Student: A tryptophan sits among the loops that make up most of this site on 5-oxoprolinase subunit PxpA. The target sequence is: MAAIDINCDMGESFGNWQMGNDEAVMPYITSANIAGGYHAGDPHIMRETVELAAEHDVGIGVHPGLPDKMGFGRRKIDASPEEVRDYVVYQLGALTAFARRHGATVQHVKPHGAMYSMLSESPEHARAVMEGMLEVDDDLIYLATDMNIYEVAQDVDGLRAVFEGYVDLDYRADRSLIVEQTLEDRDPELVADRFVSIATEGVVEAANGEEISIPADSICIHGDNPNAVAVLEAIHDRVEKHEIDLVSLPEIV

The starting design, a 63-residue helical minibinder, is: RRIDPYEKYPNLLEWAKELAKKYGVSVKEALGMLLYRIAYKYGISDEEVEELIKEGEEKIKNL

Predicted starting complex, target first:
């Protein structure tokens, strides 16, 4: 039976303004990447999001960003390896405090936006963050969004890492993502078929028709897409139909 | 740019004013919080976001 995780970014709203629907999406996923209050969210939103995840038995992870709430963490900010490590440790510690109140633990780290880009472009910064995670909790899992950073994680002693794939975006033949397509509703049946292909065979059809290898342990679903729930429902129908075991990241590594 | 955030999200200016009060920041900063988040979803460049922030400031000033 193939085992796979479904992850989704959560807690990225500001007060009464919401993009996406965390409450509607949470029942369908196995891991939540909860904003750490730097790029999005705040301490109250973090607590509410942790509570929602715990109610649905969803694995809790931090989605840390650079300290750039005005720019949603997408603007480049200078930070030394030690500084970005401490940004992650701070956000992780805050989330851990909320998780503990609900009898839950934090299982993983998935960096956001410009922080992700910084780590992807600098092994030095990536190692600093990865070592900082282990200093906090040596059971933490790094959720790697591309193969380059996944390979860096393999060289960090004692770190568990998983590789992430996508089904609601198209891949190019070189395994890069076509991100310009996020504005359109995706066909739920097409997305669910891609999910099965990755989960059972580790492959997907690229935009040019070529079959490519995506050996993902976790699939990211963009919860703020207009039909995200319909997509997740189609995925769950396929899971029941195929021999796929939806599990959180600790059961995969 | 393919979308106009002010048309797509008709309450955006009201949300910016509320966020400015909630977080104790300027309206400019609150517009940034919303528009950079929207831009991330729709692939709008940072340069275009800065123009949209100025546009939003002018819209609020004229209310």
């Amino acid at each position: 039976m193939a085992a796979i995780d479904i992850n989704c970014d959560m807690g990225e709203s500001f007060g009464n303004w919401q993009m996406g629907n965390d409450e509607a999406v949470m029942p369908y996923i196995t891991s939540a990447n909860i904003a750490g209050g730097y790029h999005a969210g705040d301490p109250h939103i973090m607590r509410e999001t942790v509570e929602l995840a715990a109610e649905h038995d969803v694995g809790i992870g931090v989605h840390p960003g650079l300290p750039d709430k005005m720019g949603f963490g997408r603007r480049k900010i200078d930070a030394s390896p030690e500084e970005v490590r401490d940004y992650v440790v701070y956000q992780l510690g805050a989330l851990t405090a909320f998780a503990r109140r609900h009898g839950a633990t934090v299982q993983h780290v998935k960096p956001h936006g410009a922080m992700y880009s910084m780590l992807s472009e600098s092994p030095e910064h990536a190692r600093a963050v990865m070592e900082g995670m282990l200093e906090v909790d040596d059971d933490l899992i790094y959720l790697a969004t591309d193969m380059n950073i996944y390979e860096v994680a393999q060289d960090v002693d004692g770190l568990r890492a998983v590789f992430e794939g996508y089904v609601d975006l198209d891949y190019r033949a070189d395994r890069s993502l076509i991100v310009e397509q996020t504005l359109e509703d995706r066909d739920p049946e097409l997305v669910a078929d891609r999910f099965v292909s990755i989960a059972t065979e580790g492959v997907v059809e690229a935009a040019n028709g070529e079959e490519i290898s995506i050996p993902a342990d976790s699939i990211c679903i963009h919860g703020d897409n207009p039909n995200a729930v319909a997509v997740l429902e189609a995925i769950h129908d396929r899971v029941e139909k195929h021999e796929i075991d939806l599990v959180s990241l600790p059961e995969i590594v | 740019r393919r979308i106009d955030p002010y048309e797509k999200y008709p309450n955006l200016l009201e949300w910016a004013k509320e966020l400015a009060k909630k977080y104790g920041v300027s309206v400019k900063e609150a517009l940034g919080m919303l528009l950079y988040r929207i831009a991330y979803k729709y692939g709008i460049s940072d340069e275009e976001v800065e123009e949209l922030i100025k546009e939003g400031e002018e819209k609020i000033k004229n209310l």

How does it meet that tryptophan?

Tutor: The target's Trp17 touches binder Trp15, on the first helix, and Leu34, Arg37 and Ile38, on the second. All the structures and binding effects we discuss are computed, not measured. Each step is compared with the parent sequence, meaning the best design so far.

Student: Is binding preserved with Trp15Ile and Gly32Trp together?

Tutor: No, it's predicted to be reduced, so neither is kept. Binder Trp15 lies against target Asn16 and Trp17, while the smaller isoleucine reaches only Trp17. The new Trp32 on the second helix rests on target Met70, but Met70 loses its contact with binder Lys28 and its backbone hydrogen bond with binder Met33. The added bulk may displace those neighbours, though either change could be responsible.

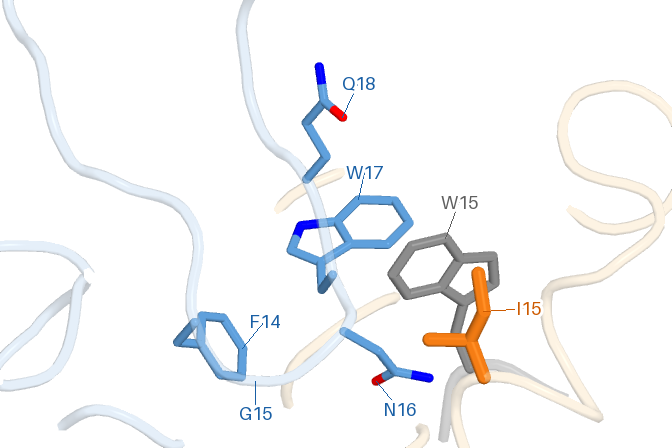
Trp15Ile beside target Asn16 and Trp17, with the old side chain gray, the new one orange and target residues blue. Each close-up shows one of several predicted models, with close polar atoms joined by dashes; only those that persist from model to model count as bonds in the text.

Student: Does Pro5Leu with Tyr42Gly retain, exceed or fall short of the parent sequence's binding?

Tutor: It falls far short in the prediction. Binder Pro5, in the opening loop, has no steady target contact, while Tyr42, at the end of the second helix, touches target Leu183. The variant has no reliable placement, so I can only infer that losing the ring or loosening the backbone is costly.

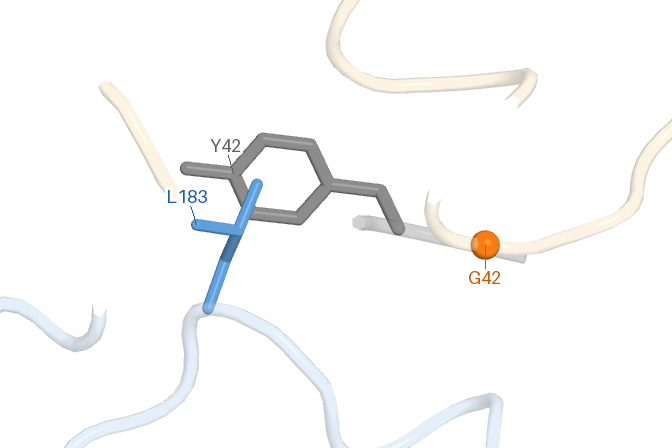
Tyr42Gly beside target Leu183.

Student: Would I regret ordering Tyr36Leu with Ile38Met?

Tutor: Probably; predicted binding gets far worse. On the second helix, Tyr36 lies against target Gly71 and Arg75, and Ile38 against target Trp17 and Met19. How the variant docks is uncertain. A flat ring may cover the glycine's backbone better than leucine can, but the two changes aren't separated here.

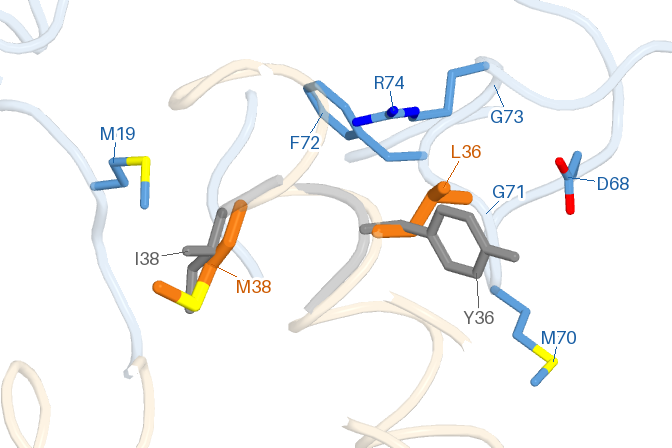
Tyr36Leu and Ile38Met, overlaid on the parent sequence's pose, near target Met19, Gly71 and Arg74.

Student: Does binding survive Tyr36Phe with Tyr40Arg?

Tutor: No, it's predicted to drop sharply, with no dependable bound arrangement. Binder Tyr40 normally rests on target Phe72 and Arg74, so arginine there might bring like charges together. Binder position 36 keeps its ring but loses its hydroxyl, which could also matter.

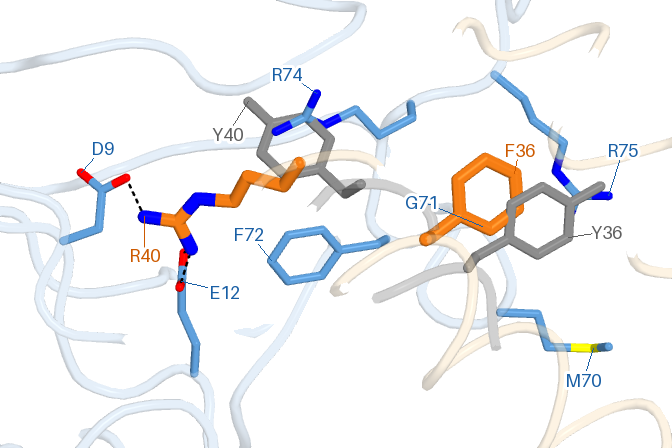
Tyr40Arg and Tyr36Phe near target Gly71, Phe72, Arg74 and Arg75.

Student: How does Ile38Leu compare with the parent sequence?

Tutor: It retains about the same predicted binding. Both side chains touch target Trp17 and Met19, suggesting that this greasy patch accepts either shape. Binder Lys22 loses contact with target Gly15 at no evident cost. The starting design remains the parent sequence.

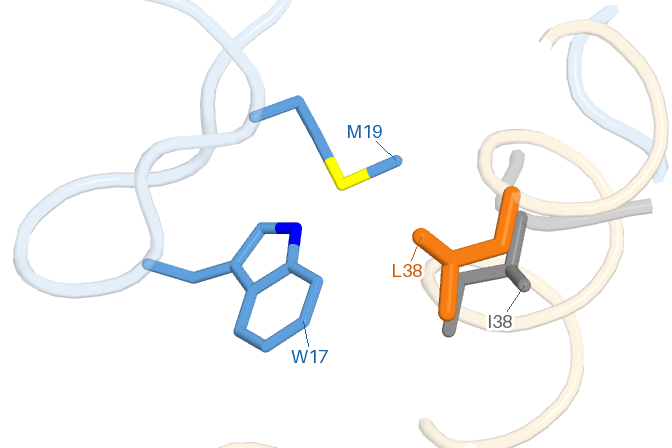
Ile38Leu beside target Trp17 and Met19.

Student: Is Arg37Lys with Asp46Asn something I'd regret ordering?

Tutor: No, it improves predicted binding, and both changes enter the parent sequence. Binder Lys37 keeps the arginine's contacts with target Trp17, Met19 and Phe72, but forms its salt bridge with target Glu12 instead of Asp224. On the third helix, Asn46 replaces a salt bridge to target Arg74 with hydrogen bonds to that residue's side chain and backbone. An amide can both donate and accept hydrogen bonds, which may suit this spot, but the credit belongs to the pair.

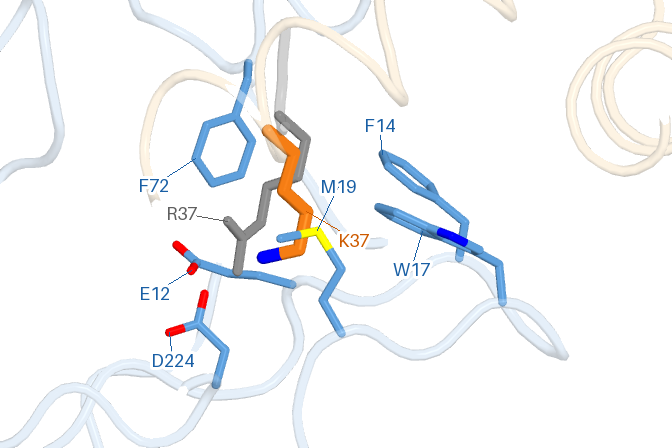
Arg37Lys among target Glu12, Trp17, Met19, Phe72 and Asp224.

Student: Is binding preserved in the Leu19Phe variant?

Tutor: No, the prediction is weaker binding, so leucine stays. Either residue at this first-helix position touches target Phe14. With phenylalanine, nearby binder Tyr23 gains contact with target Gly15 and loses its hydrogen bond to target Asp42, so the larger ring may be nudging it aside.

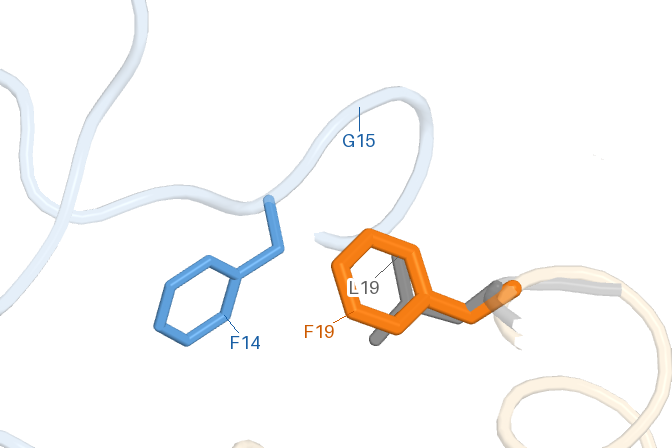
Leu19Phe beside target Phe14 and Gly15.

Student: Does Lys37Arg with Ile44Val match, beat or trail the parent sequence?

Tutor: It roughly matches it in computed binding, and isn't carried forward. The restored arginine also pairs with target Glu12 and touches Trp17, Met19 and Phe72. Binder loop residue 44 bonds to target Arg74 through its backbone, which valine does too. This hints that Asn46 mattered more than Lys37 in the earlier gain, although the valine clouds the comparison.

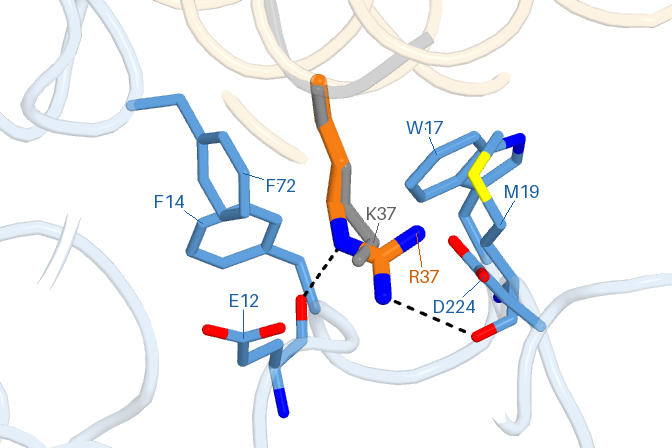
Lys37Arg among target Glu12, Trp17, Met19 and Phe72.

Student: Would I be sorry to order Tyr36Met?

Tutor: Probably; binding is expected to be far worse. In the parent sequence, Tyr36 spans target Gly71, Arg74 and Arg75, and with methionine the binder can't be placed with confidence. This single change isolates the tyrosine's importance. A flexible chain seems a poor substitute for a broad ring against backbone and arginines.

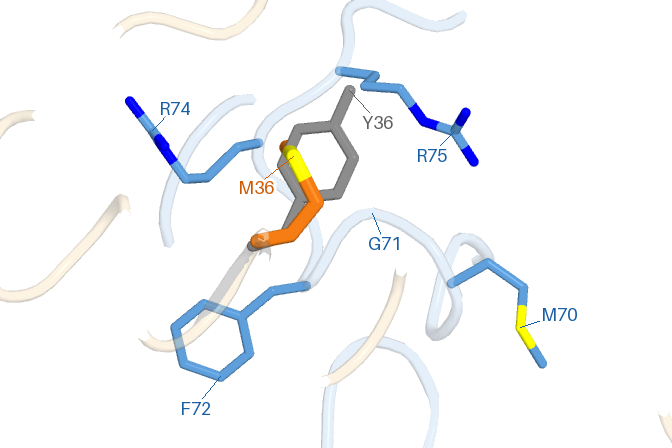
Tyr36Met near target Gly71, Arg74 and Arg75.

Student: Does binding hold up with Ser45Tyr?

Tutor: No, it's greatly reduced in the prediction. Ser45, in the loop before the binder's third helix, only grazes target Arg74, and the variant yields no trustworthy complex. The contacts don't explain the loss, though serines in such places often cap a helix, a job tyrosine does poorly.

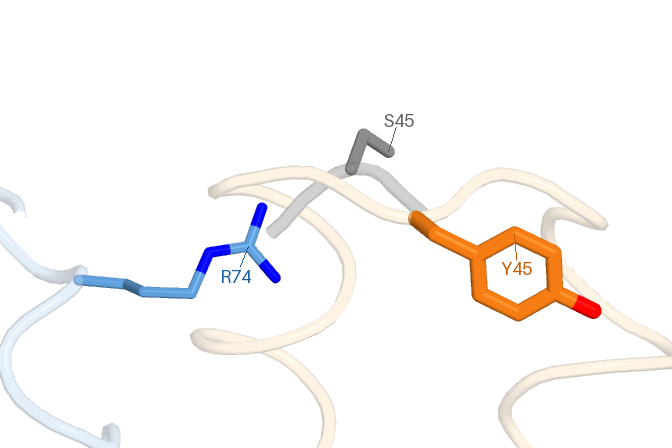
Ser45Tyr, overlaid on the parent sequence's pose, beside target Arg74.

Student: Where does Met33Gln stand against the parent sequence?

Tutor: Its predicted binding falls far short. Met33, on the second helix, touches target Phe14 and Lys69 and shares a backbone hydrogen bond with Met70. Glutamine keeps all of that and even adds a hydrogen bond to the backbone of target His39. Burying a polar amide beside Phe14 plausibly costs more than the extra bond repays.

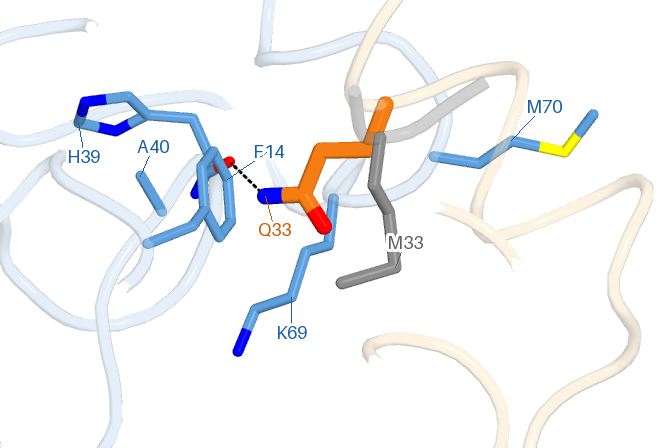
Met33Gln among target Phe14, His39, Lys69 and Met70.

Student: Would I regret Ala39Gly, binding-wise?

Tutor: No, modelled binding improves, and Gly39 joins the parent sequence. Both alanine and glycine barely reach target Arg74 from the second helix, but binder Asn46 now settles against that arginine. Glycine usually destabilizes a helix, so perhaps removing the methyl group allows a closer fit that outweighs the cost.

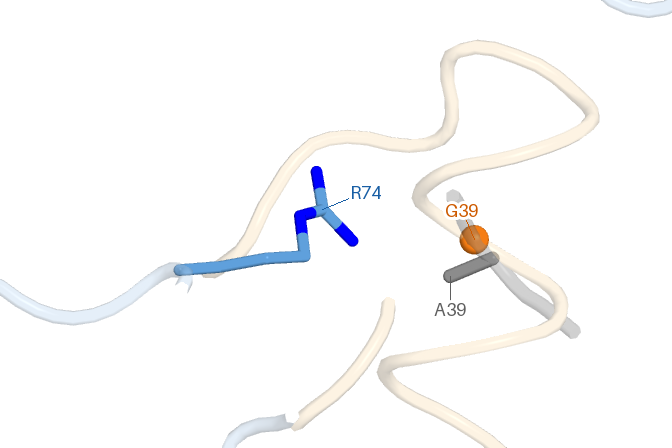
Ala39Gly beside target Arg74.

Student: Is binding preserved with Glu18Tyr?

Tutor: Yes, it's predicted to be essentially preserved, and the parent sequence stays as it is. Glu18, on the first helix, just brushes target Asn16, and tyrosine finds no lasting partner. Binder Trp15 picks up contact with Asn16 without evident benefit. Position 18 looks peripheral.

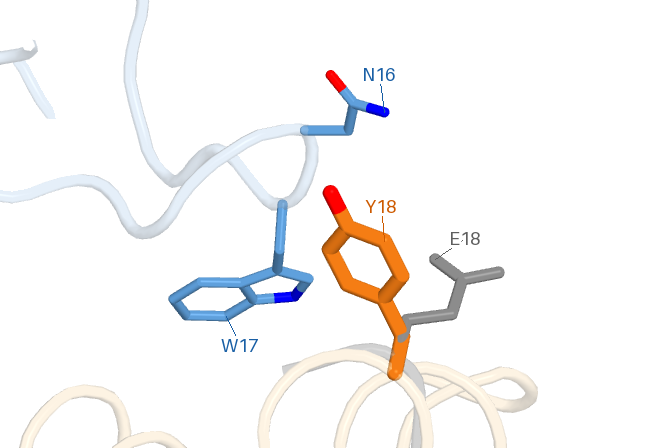
Glu18Tyr near target Asn16 and Trp17.

Student: Does Leu34Lys retain, exceed or fall short of the parent sequence's binding?

Tutor: It's computed to fall far short. Lysine touches target Trp17 just as leucine does, while binder Tyr23 stops packing against target Asp42. The likely problem is a charge placed in a hydrophobic part of the interface, where it sheds water without gaining a partner.

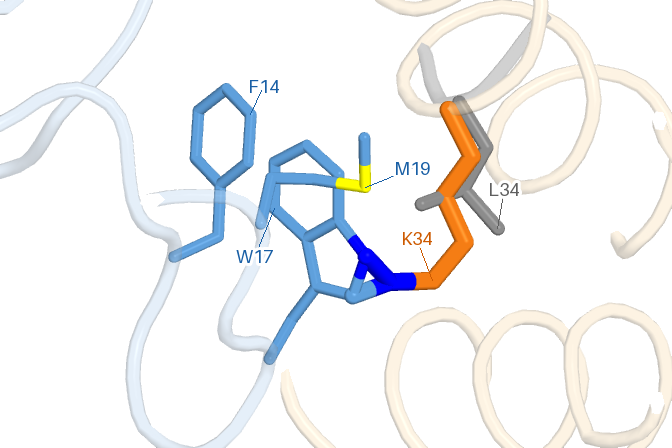
Leu34Lys among target Phe14, Trp17 and Met19.

Student: Is Leu34Met an order I'd regret?

Tutor: No, it improves predicted binding and is carried forward. Met34 still lies against target Trp17, and the gains appear on the binder's first helix: Trp15 touches target Asn16, Lys22 touches target Gly15, and Tyr23 hydrogen bonds to that glycine's backbone. Methionine is flexible like lysine but nonpolar like leucine, which may let both helices settle around this loop.

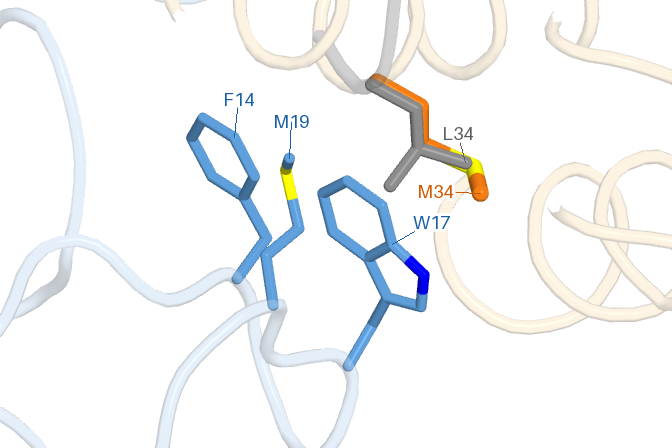
Leu34Met among target Phe14, Trp17 and Met19.

Student: Does the Tyr42Asn variant preserve binding?

Tutor: No, predicted binding is reduced. In the current parent sequence, Tyr42 hydrogen bonds to target Glu184, whereas asparagine touches Leu183 instead, probably being too short to make that bond. Binder Lys41 also shifts, gaining a salt bridge with target Glu12 but losing its hydrogen bond to the backbone of Asp224.

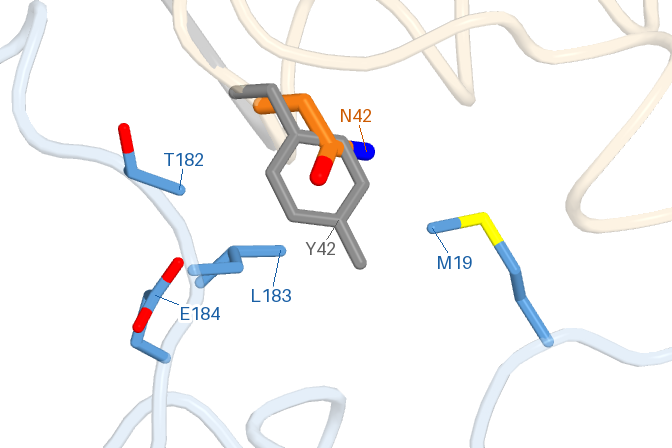
Tyr42Asn near target Leu183 and Glu184.

Student: How does Trp15His with Lys22Gly measure against the parent sequence?

Tutor: It falls short in predicted binding. His15 keeps target Trp17 but loses Asn16, Gly22 gives up the lysine's contact with target Gly15, and binder Ile38 loses target Met19. A smaller ring and a more flexible first helix could each contribute.

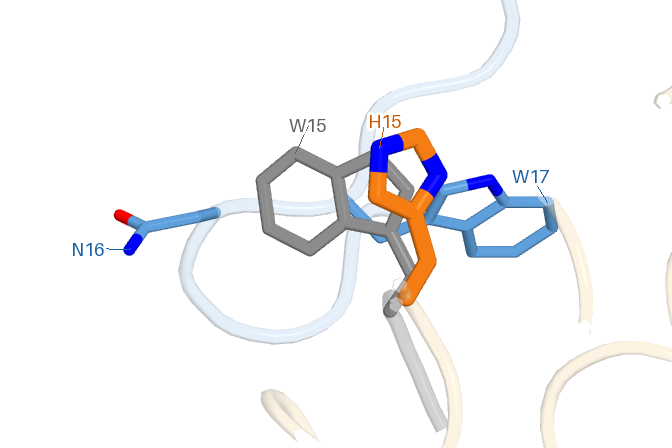
Trp15His beside target Asn16 and Trp17.

Student: Which design comes out best overall?

Tutor: The one carrying Leu34Met, Arg37Lys, Ala39Gly and Asp46Asn. It's predicted to bind far better than the start, with a confidently modelled interface. Its sequence is: RRIDPYEKYPNLLEWAKELAKKYGVSVKEALGMMLYKIGYKYGISNEEVEELIKEGEEKIKNL

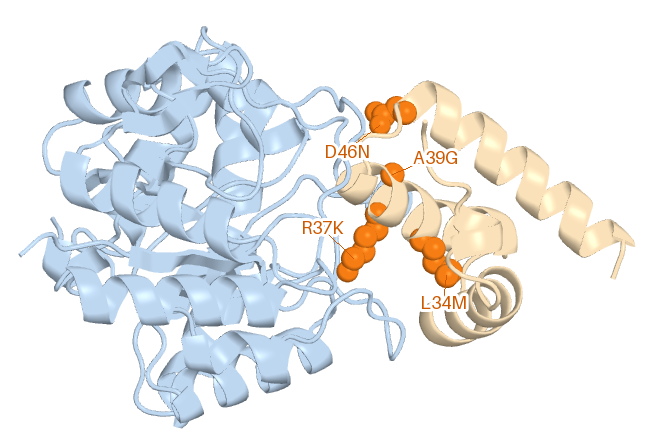
The final complex, with the target pale blue, the binder pale orange and the side chains that differ from the start as orange spheres.

Student: So what does this target want from a binder?

Tutor: The predictions favor nonpolar cover for target Phe14, Trp17 and Met19. On the binder, that means Leu19, methionines at 33 and 34, isoleucine or leucine at 38, and probably Trp15. Binder position 37 suits a long positive side chain, lysine or arginine, that crosses this patch toward target Glu12. In the final model, Lys37 bonds to that residue's backbone.

Along the target loop from Gly71 to Arg75, they favor binder Tyr36 and probably Tyr40, with glycine at 39, serine at 45 and Asn46 hydrogen bonding to target Arg74. Binder Tyr23, Lys41 and Tyr42 supply polar partners for target Asp42, Asp224 and Glu184, respectively.

They argue against a polar amide at binder position 33, a positive charge at 34, bulky rings at 19 or 45, and giving up the tyrosine at 36 or 42.